# Designing a nanobody against a GIY-YIG nuclease family protein

The target was a GIY-YIG nuclease family protein from Gammaproteobacteria, and the binder was a 118-residue nanobody.

Target sequence: MEKKNRPCGGGFDISNDIGNCPAIITKRTPKKHNFGIYYIYTGINGATENDILKYCRLSSGRNYFSELERKLNITLERIDEPNPDGIGSHYRYRIRSQKDAQKIINLINARAAHGNYQGLSQEQINSILSLYPTE

Starting nanobody: QVQLVESGGGLVQAGGSLRLSCAASRSIFGIFIMGWYRQAPGKQRELVADIRNDGDTNYADSVKGRFTIARDNAKNTAYLQMNSLKPEDTAVYYCNAAVFGRGIRELWGQGTQVTVSS

Here is the predicted structure of the unmutated complex.
């Protein structure tokens, strides 16, 4: 398989559209960043491990929720939900408030600054915070 | 509302190419993942390819090297370039998106027929 010289895959003309091939021109963000971005946008609906597996491609979603709690000294709400097959249950993890969401946003942007990749803009932050109650 | 508008399907000879497009009509918050699933008659719907808003791509093994997914975040549009098409690629192709909003919402297009003749 030809690699490295075919940024858009087989059959594409790479000579003209290198800048339009997202796989080449975009820098992938870390797993923790992608988890954090997905999760803060869930608002009061929260997320399950299966949501994290499906949308973030991360198989150990519980570890990411636990890390947020430890690192930020917050407690995520756990809602016990029946499994889709009716056998057993799992947790849905919810961010409780704007205050906790702000702590998560601060962590996301601190990581982005440290890792030299794009974090959340103030406009994005304002939109995200509107998803959470003030308490 | 965010709606997915699909285009680009049709009939093509084996070895040929098609390009599918899927545009989100609008969104307040944005789109996390866009992609395509396909379903042939009598078969389960299967992932073909998807692309995350940071450019990370995922492909089914059956299409690697022949299909390429790309997205234009400014236009909320994804493109699937399908090269070296085989009769086995014949299916209804459904655009799928996970959209940020009041929670995450999953959206599906109405589907477009791709038919690859020998």
């Amino acid at each position: 398989m030809e690699k490295k010289n075919r940024p858009c895959g087989g059959g594409f003309d790479i000579s003209n559209d290198i800048g339009n091939c997202p796989a080449i021109i975009t820098k992938r963000t870390p797993k923790k960043h992608n988890f954090g971005i997905y999760y803060i946008y869930t608002g009061i609906n929260g997320a399950t491990e299966n949501d994290i597996l499906k949308y973030c491609r991360l198989s150990s979603g519980r570890n990411y929720f636990s890390e947020l709690e430890r690192k930020l000294n917050i407690t995520l709400e756990r809602i016990d939900e029946p499994n889709p097959d009716g056998i057993g249950s799992h947790y849905r993890y919810r961010i409780r408030s704007q205050k906790d969401a702000q702590k998560i946003i601060n962590l996301i942007n601190a990581r982005a600054a440290h890792g030299n990749y794009q974090g959340l803009s103030q406009e994005q932050i304002n939109s995200i915070l509107s998803l959470y109650p003030t308490e | 509302q965010v709606q997915l508008v699909e285009s680009g399907g049709g009939l093509v000879q084996a070895g040929g190419s098609l390009r599918l497009s899927c545009a989100a009509s609008r969104s307040i918050f944005g789109i996390f993942i866009m992609g395509w699933y396909r379903q042939a008659p009598g078969k389960q719907r299967e992932l073909v390819a998807d692309i995350r808003n940071d450019g990370d791509t995922n492909y089914a093994d059956s299409v690697k090297g022949r299909f390429t997914i790309a997205r234009d975040n400014a236009k909320n549009t994804a493109y699937l370039q399908m090269n070296s098409l085989k009769p086995e690629d014949t299916a209804v192709y459904y655009c799928n998106a996970a959209v940020f909003g009041r929670g995450i919402r999953e959206l599906w297009g109405q589907g477009t027929q791709v038919t690859v003749s020998s």

The starting site offered two kinds of chemistry. Target Tyr38, Tyr41 and Tyr55 formed an aromatic surface on helices, met by the nanobody's CDR1 and CDR3 loops. Target Arg28 and Arg57 projected positive charges from loops toward the aspartates of CDR2.

All structures and binding outcomes here were predicted by computation, and none was measured. Each candidate was made by mutating the incumbent, the best design up to that point, and was compared with it. Numbering is sequential along each chain and follows no antibody scheme.

## 1. Asp56→Asn + Phe100→Arg + Gly103→Arg

Binder Asp56 in CDR2 formed salt bridges with target Arg28 and Arg57. In CDR3, Phe100 lay against target Tyr41, which Gly103 grazed. The mutations yielded a binder predicted to grip far less firmly than the incumbent. No reliable binding pose emerged. Removing an acid and adding two arginines may have suited this basic site poorly.

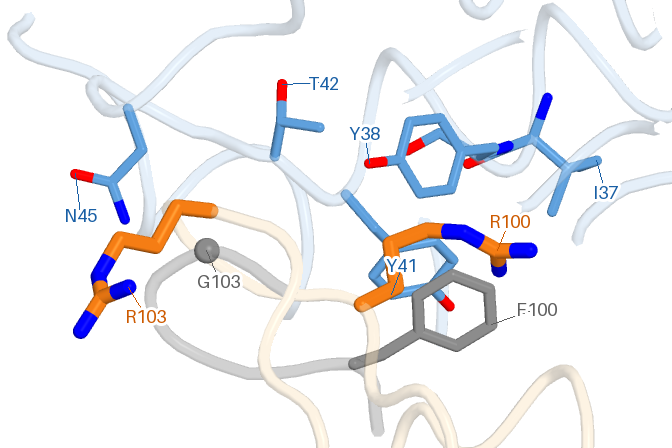
Gly103→Arg and Phe100→Arg are shown with old side chains gray, new ones orange, and target residues, including Tyr38, Tyr41 and Thr42, blue. Throughout, dashed lines are the polar contacts of just the one model drawn; the text counts only contacts that most of the models share.

## 2. Phe29→His + Asp54→Tyr

Binder Phe29 in CDR1 rested on target Tyr41 and Ser127, while Asp54 in CDR2 hydrogen-bonded to target Thr29 and Asn34. In summary, the prediction was a setback. The candidate could not be placed with confidence, perhaps because a bulky tyrosine could not reproduce the aspartate's close polar contacts.

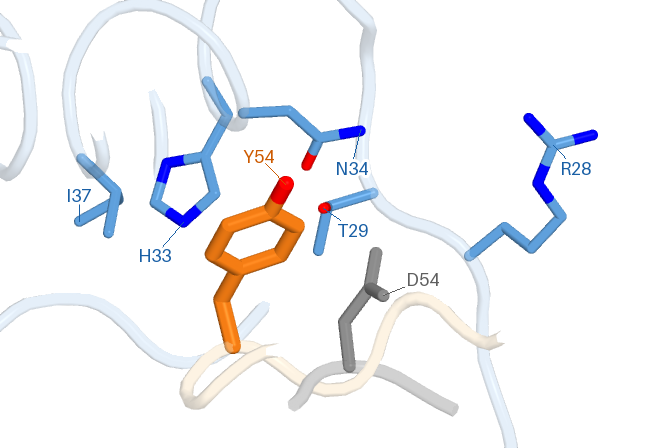
Asp54→Tyr is shown with target Arg28, Thr29 and Asn34.

## 3. Phe29→Trp + Gly103→Pro + Glu106→Pro

Binder Phe29 contacted target Tyr41, Gly103 skimmed the same helix, and Glu106 in CDR3 paired with target Lys54. Computationally, this candidate bound much less favorably than the incumbent. Its pose was uncertain. Two prolines could have distorted CDR3, although the larger ring or the missing acid might also have mattered.

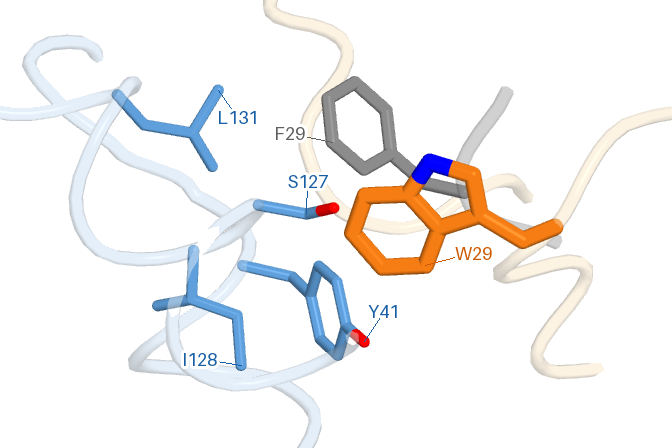
Phe29→Trp is shown with target Tyr41, Ser127 and Leu131.

## 4. Asp54→Lys + Arg102→Pro

Binder Asp54 made hydrogen bonds to target Thr29 and Asn34, whereas Arg102 in CDR3 only brushed target Asn45 and Leu131. Predicted affinity went down. There was no dependable complex to inspect, but a lysine near target Arg28 would plausibly have been repelled.

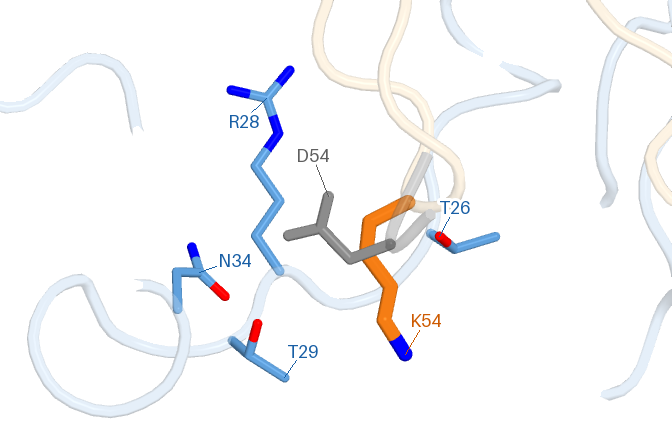
Asp54→Lys is shown with target Thr26, Arg28, Thr29 and Asn34.

## 5. Asn53→Ser + Asn58→Tyr + Ala98→Lys

In the binder's CDR2, Asn53 had no consistent partner and Asn58 just reached target Arg57. Ala98 in CDR3 sat against target Tyr55. The predicted change in binding was a large increase, and this candidate became the incumbent.

Binder Tyr58 now packed against target Arg57, and Lys98 kept the contact with target Tyr55. The pose shifted, adding hydrogen bonds from binder Arg52 to the backbone of target Tyr55 and from the binder's Asp54 backbone to target Arg28. Binder Ile104 also reached target Thr42. Both Tyr58 and Lys98 created pairings of an aromatic ring with a long cationic side chain, a likely benefit, though no mutation was tested alone.

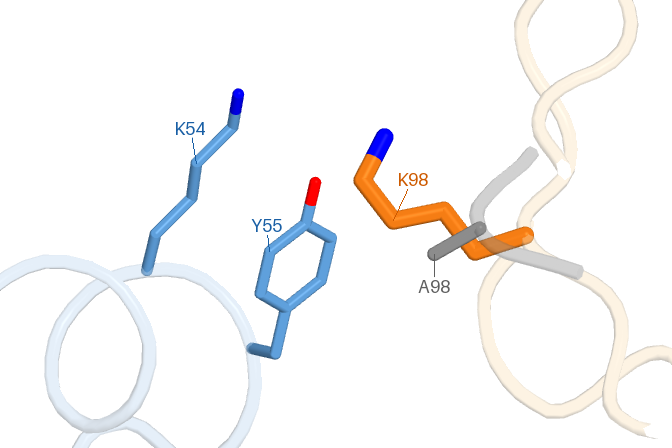
Ala98→Lys is shown with target Lys54 and Tyr55.

## 6. Ile33→Phe + Asp56→Thr + Thr57→Leu

Binder Ile33 in CDR1 leaned on target Tyr55. In CDR2, Asp56 formed a salt bridge with target Arg28, and Thr57 grazed target Gly10. The resulting binder was expected to hold the target far less firmly. It had no trustworthy pose, possibly because the salt bridge was gone or phenylalanine crowded target Tyr55.

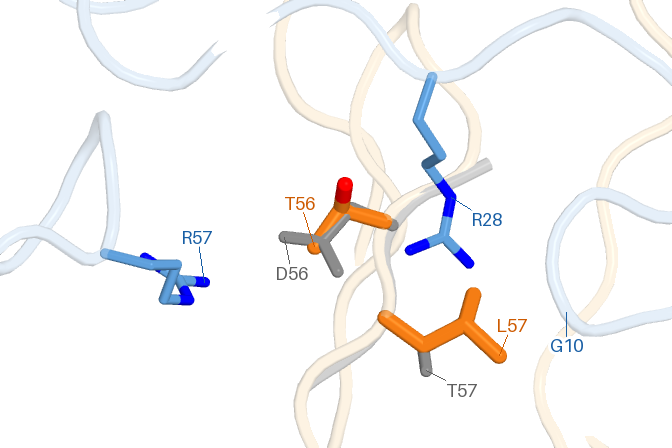
Asp56→Thr and Thr57→Leu are shown with target Gly10, Arg28 and Arg57.

## 7. Ile33→Leu + Phe100→Tyr

Binder Ile33 touched target Tyr55, and Phe100 nestled against target Ile37, Tyr38 and Tyr41. The computed verdict was an improvement, and both mutations were carried forward.

Both new residues preserved that packing, and Tyr100 added a hydrogen bond to the backbone of target Tyr38. In the adjusted pose, binder Arg52 and Asp54 hydrogen-bonded to target Asn34, and the Asp56 backbone to target Arg57, while binder Glu106 lost a hydrogen bond to target Tyr55. Together, these conservative changes probably refined the fit against the helices.

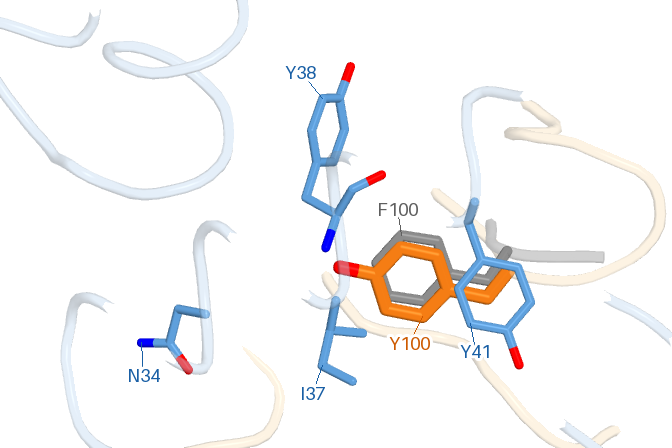
Phe100→Tyr is shown with target Ile37, Tyr38 and Tyr41.

## 8. Thr57→Ile + Lys98→Tyr

Binder Thr57 lightly touched target Arg57, and Lys98 lay against target Tyr55. In the model, this candidate bound less favorably than the incumbent.

Binder Ile57 remained peripheral, while Tyr98 kept the packing and hydrogen-bonded to target Lys54. However, the pose moved and binder Asp56 lost its backbone hydrogen bond to target Arg57. A flexible, charged lysine may have suited position 98 better than a rigid ring.

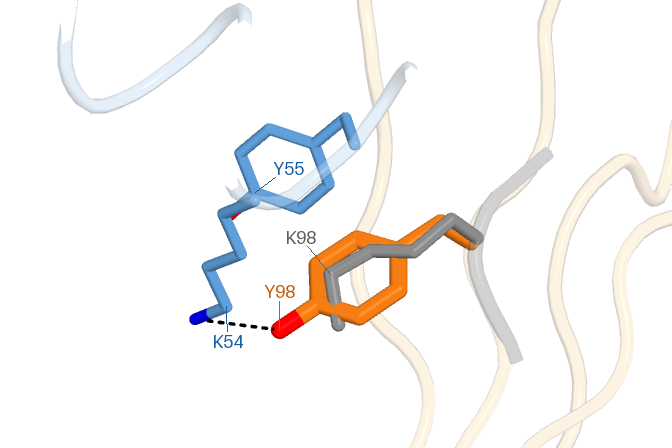
Lys98→Tyr is shown with target Lys54 and Tyr55.

## 9. Asp54→His + Asp56→Tyr

Both binder aspartates lay against target Arg28, with Asp56 forming a salt bridge. Asp54 also hydrogen-bonded to target Thr29 and Asn34. Predicted affinity fell sharply. No convincing pose was found, and the likely cost was replacing two small acids with rings beside the target's arginines.

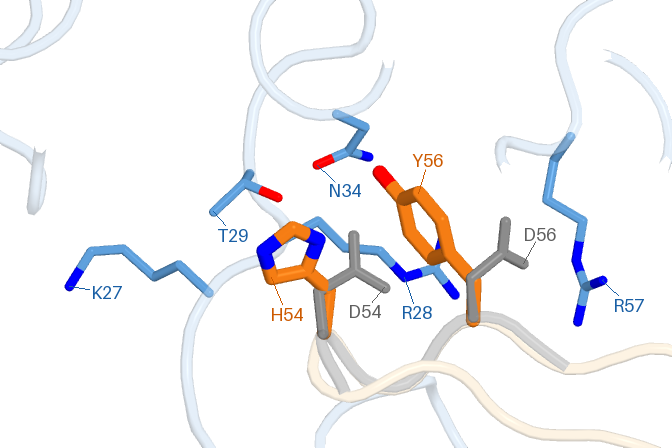
Asp54→His and Asp56→Tyr are shown with target Arg28, Thr29, Asn34 and Arg57.

## 10. Gly55→Asn + Gly101→Tyr

Both binder glycines made only glancing contacts, Gly55 in CDR2 with target Arg28 and Gly101 in CDR3 with target Tyr41, Ser127 and Leu131. Computed binding showed an increase, making this candidate the incumbent.

Asn55 stayed marginal, but Tyr101 packed against target Asp17 and hydrogen-bonded to it. As the binder repositioned, its Phe29 met target Cys8, and its Ser53 and Asp54 hydrogen-bonded to the backbone of target Ile25. The bonds from binder Arg52 and Asp54 to target Asn34 were lost. Broader engagement of the target's loops apparently outweighed that loss.

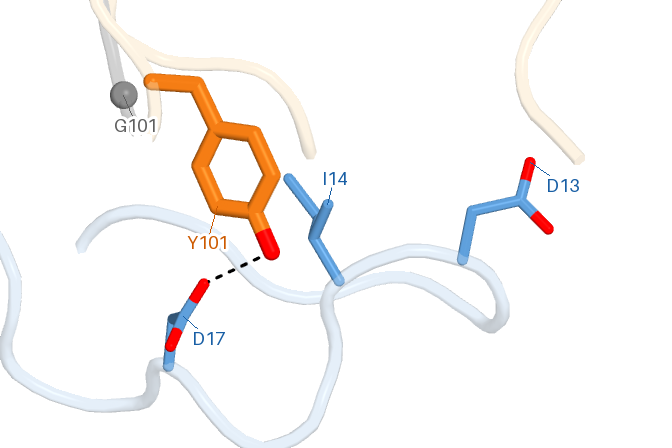
Gly101→Tyr is shown with target Asp13, Ile14 and Asp17.

## 11. Gly30→Trp + Lys98→Asn

Binder Gly30 in CDR1 skimmed target Pro22 and Ile24, while Lys98 still rested on target Tyr55. These mutations gave a binder with a much weaker predicted grip. Its placement was unresolved. Tryptophan may have lacked room, and asparagine would have offered neither lysine's reach nor its charge.

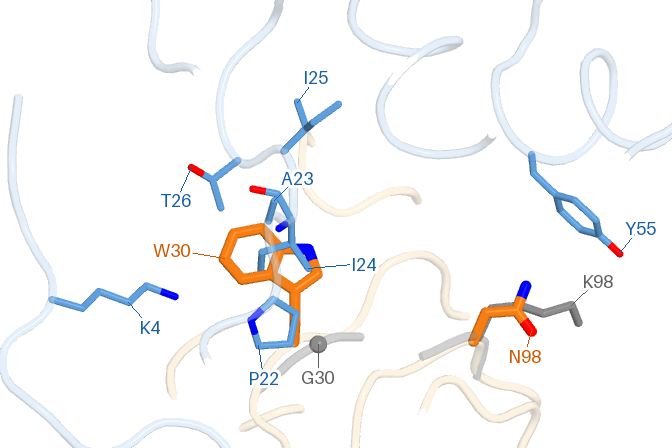
Gly30→Trp and Lys98→Asn are shown with target Pro22, Ile24 and Tyr55.

## 12. Leu33→Asn + Asn55→Tyr

Binder Leu33 packed against target Tyr55, and binder Asn55 grazed target Arg28. Overall, the pair was a predicted setback.

Asn33 no longer packed against that ring, while the binder's new Tyr55 met target Thr26. The shifted pose restored binder Tyr100's hydrogen bond to target Tyr38, but lost the Phe29 contact with target Cys8 and both hydrogen bonds to target Ile25. Position 33 probably needed a hydrophobic side chain of moderate size.

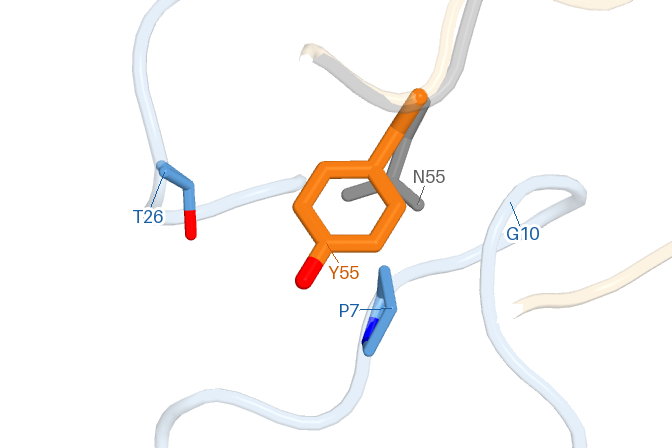
Asn55→Tyr is shown with target Pro7, Gly10 and Thr26.

## 13. Ser27→Gln + Arg102→Gly + Ile104→Leu

Binder Ser27 in CDR1 had no stable contact. In CDR3, Arg102 by now formed a salt bridge with target Asp17, and Ile104 fitted against target Tyr38, Tyr41 and Thr42. Computationally, the candidate compared very unfavorably with the incumbent. No clear pose emerged. Removing the salt bridge was a plausible cause, as was reshaping the side chain at position 104.

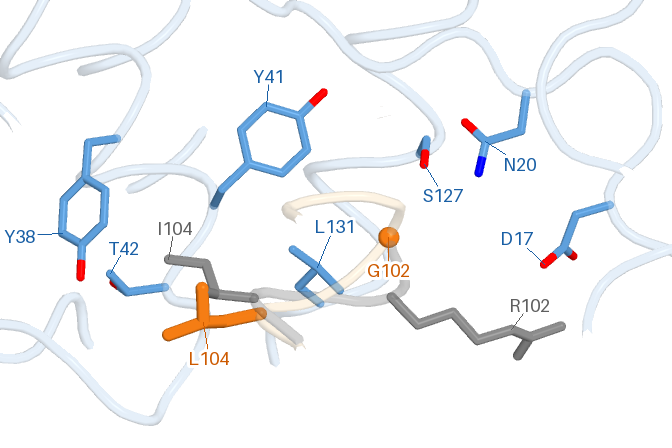
Arg102→Gly and Ile104→Leu are shown with target Asp17, Tyr38, Tyr41 and Thr42.

## 14. Ser27→Tyr + Asp56→Glu

Binder Ser27 lacked a steady partner, whereas Asp56 touched target Arg28 and held target Arg57 through a salt bridge and a backbone hydrogen bond. Modelled affinity went down.

Tyr27 found no partner either, and Glu56 lay against both arginines without those bonds. The binder shifted, regaining hydrogen bonds to target Asn34 and Tyr38 but losing those to target Ile25, along with its packing against target Cys8. Since the charge was unchanged, side-chain length probably mattered at position 56, although an effect of Tyr27 could not be excluded.

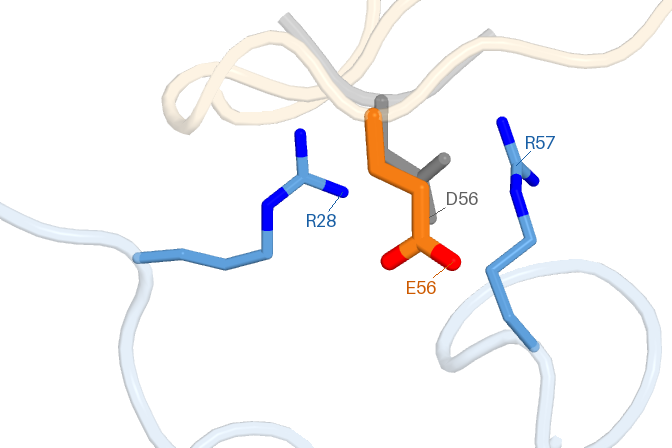
Asp56→Glu is shown with target Arg28 and Arg57.

## 15. Phe32→Leu + Ser53→Asp

Binder Phe32 in CDR1 lay against target Tyr38, and Ser53 hydrogen-bonded to the backbone of target Ile25. The calculated change in binding was a large decrease. The complex could not be modelled reliably. Leucine may have covered the tyrosine less well, and aspartate, unlike serine, could not readily donate a side-chain hydrogen bond.

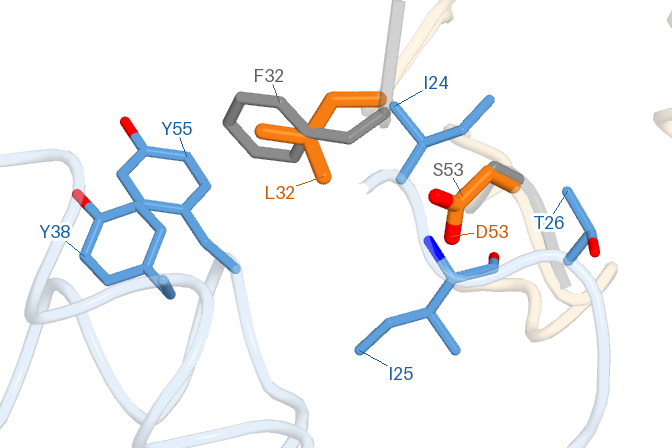
Phe32→Leu and Ser53→Asp are shown with target Ile25, Tyr38 and Tyr55.

## 16. Phe29→Asn + Ile51→Tyr

Binder Phe29 covered target Cys8 and Gly9, while Ile51 in CDR2 scarcely reached target Arg57. The mutations yielded a binder predicted to grip far less firmly.

Asn29 made no lasting contact, and Tyr51 stayed peripheral. In the altered pose, binder Asn55 gained a hydrogen bond to target Thr26, but the bonds to target Ile25 disappeared and binder Arg52 approached the like-charged target Arg57. Losing the phenyl ring may have loosened the hold on the target's loops.

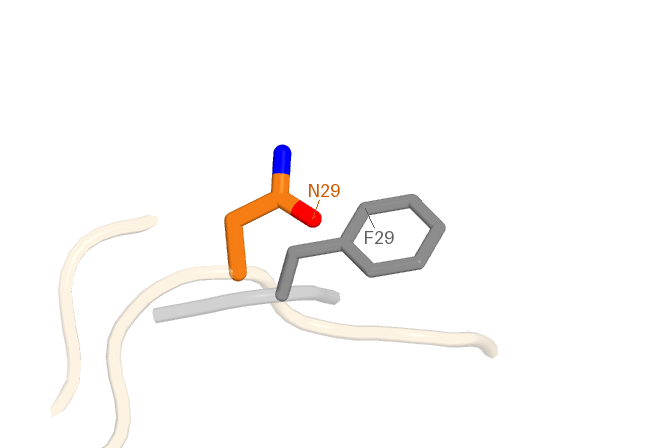
Phe29→Asn is shown with no target residue close enough to be drawn.

## What the predictions favored

The best design was candidate 10, predicted to bind far better than the start. It carried Ile33→Leu + Asn53→Ser + Gly55→Asn + Asn58→Tyr + Ala98→Lys + Phe100→Tyr + Gly101→Tyr.

Final nanobody: QVQLVESGGGLVQAGGSLRLSCAASRSIFGIFLMGWYRQAPGKQRELVADIRSDNDTYYADSVKGRFTIARDNAKNTAYLQMNSLKPEDTAVYYCNAKVYYRGIRELWGQGTQVTVSS

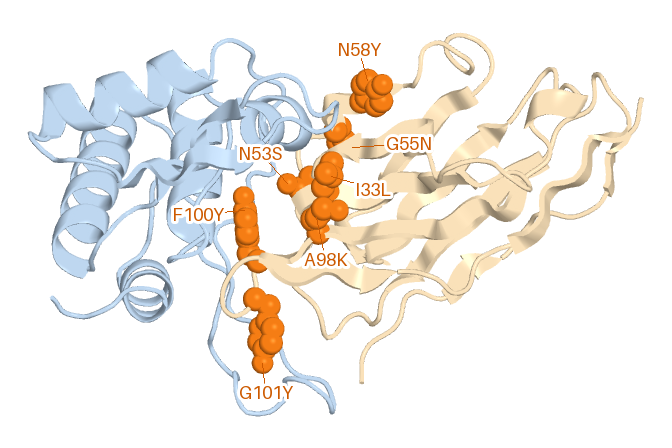
The whole final complex is shown with the target pale blue, the binder pale orange, and side chains that differ from the start as orange spheres.

Because mutations always came in groups, preferences at single positions remained inferences. Against the target's helical tyrosines, the predictions favored aromatic residues at binder positions 32 and 100, with medium-sized aliphatic ones at 33 and 104. They also favored lysine at 98, beside target Tyr55.

For the target's loops, they favored short polar side chains in CDR2: Ser53 and Asp54 along the backbone of target Ile25, and Asp50 and Asp56 paired with target Arg57. Binder Phe29 supplied a hydrophobic ring for target Cys8 and Gly9, while binder Tyr101 and Arg102 offered target Asp17 a hydrogen bond and a positive charge.

The predictions disfavored every candidate that replaced binder Phe29, Asp54 or Asp56, even when glutamate preserved the charge at 56. They also argued against combinations that put prolines in CDR3, a bulky residue at position 30, or a polar or aromatic residue at 33, and against gaining contacts elsewhere at the cost of the hydrogen bonds to target Ile25.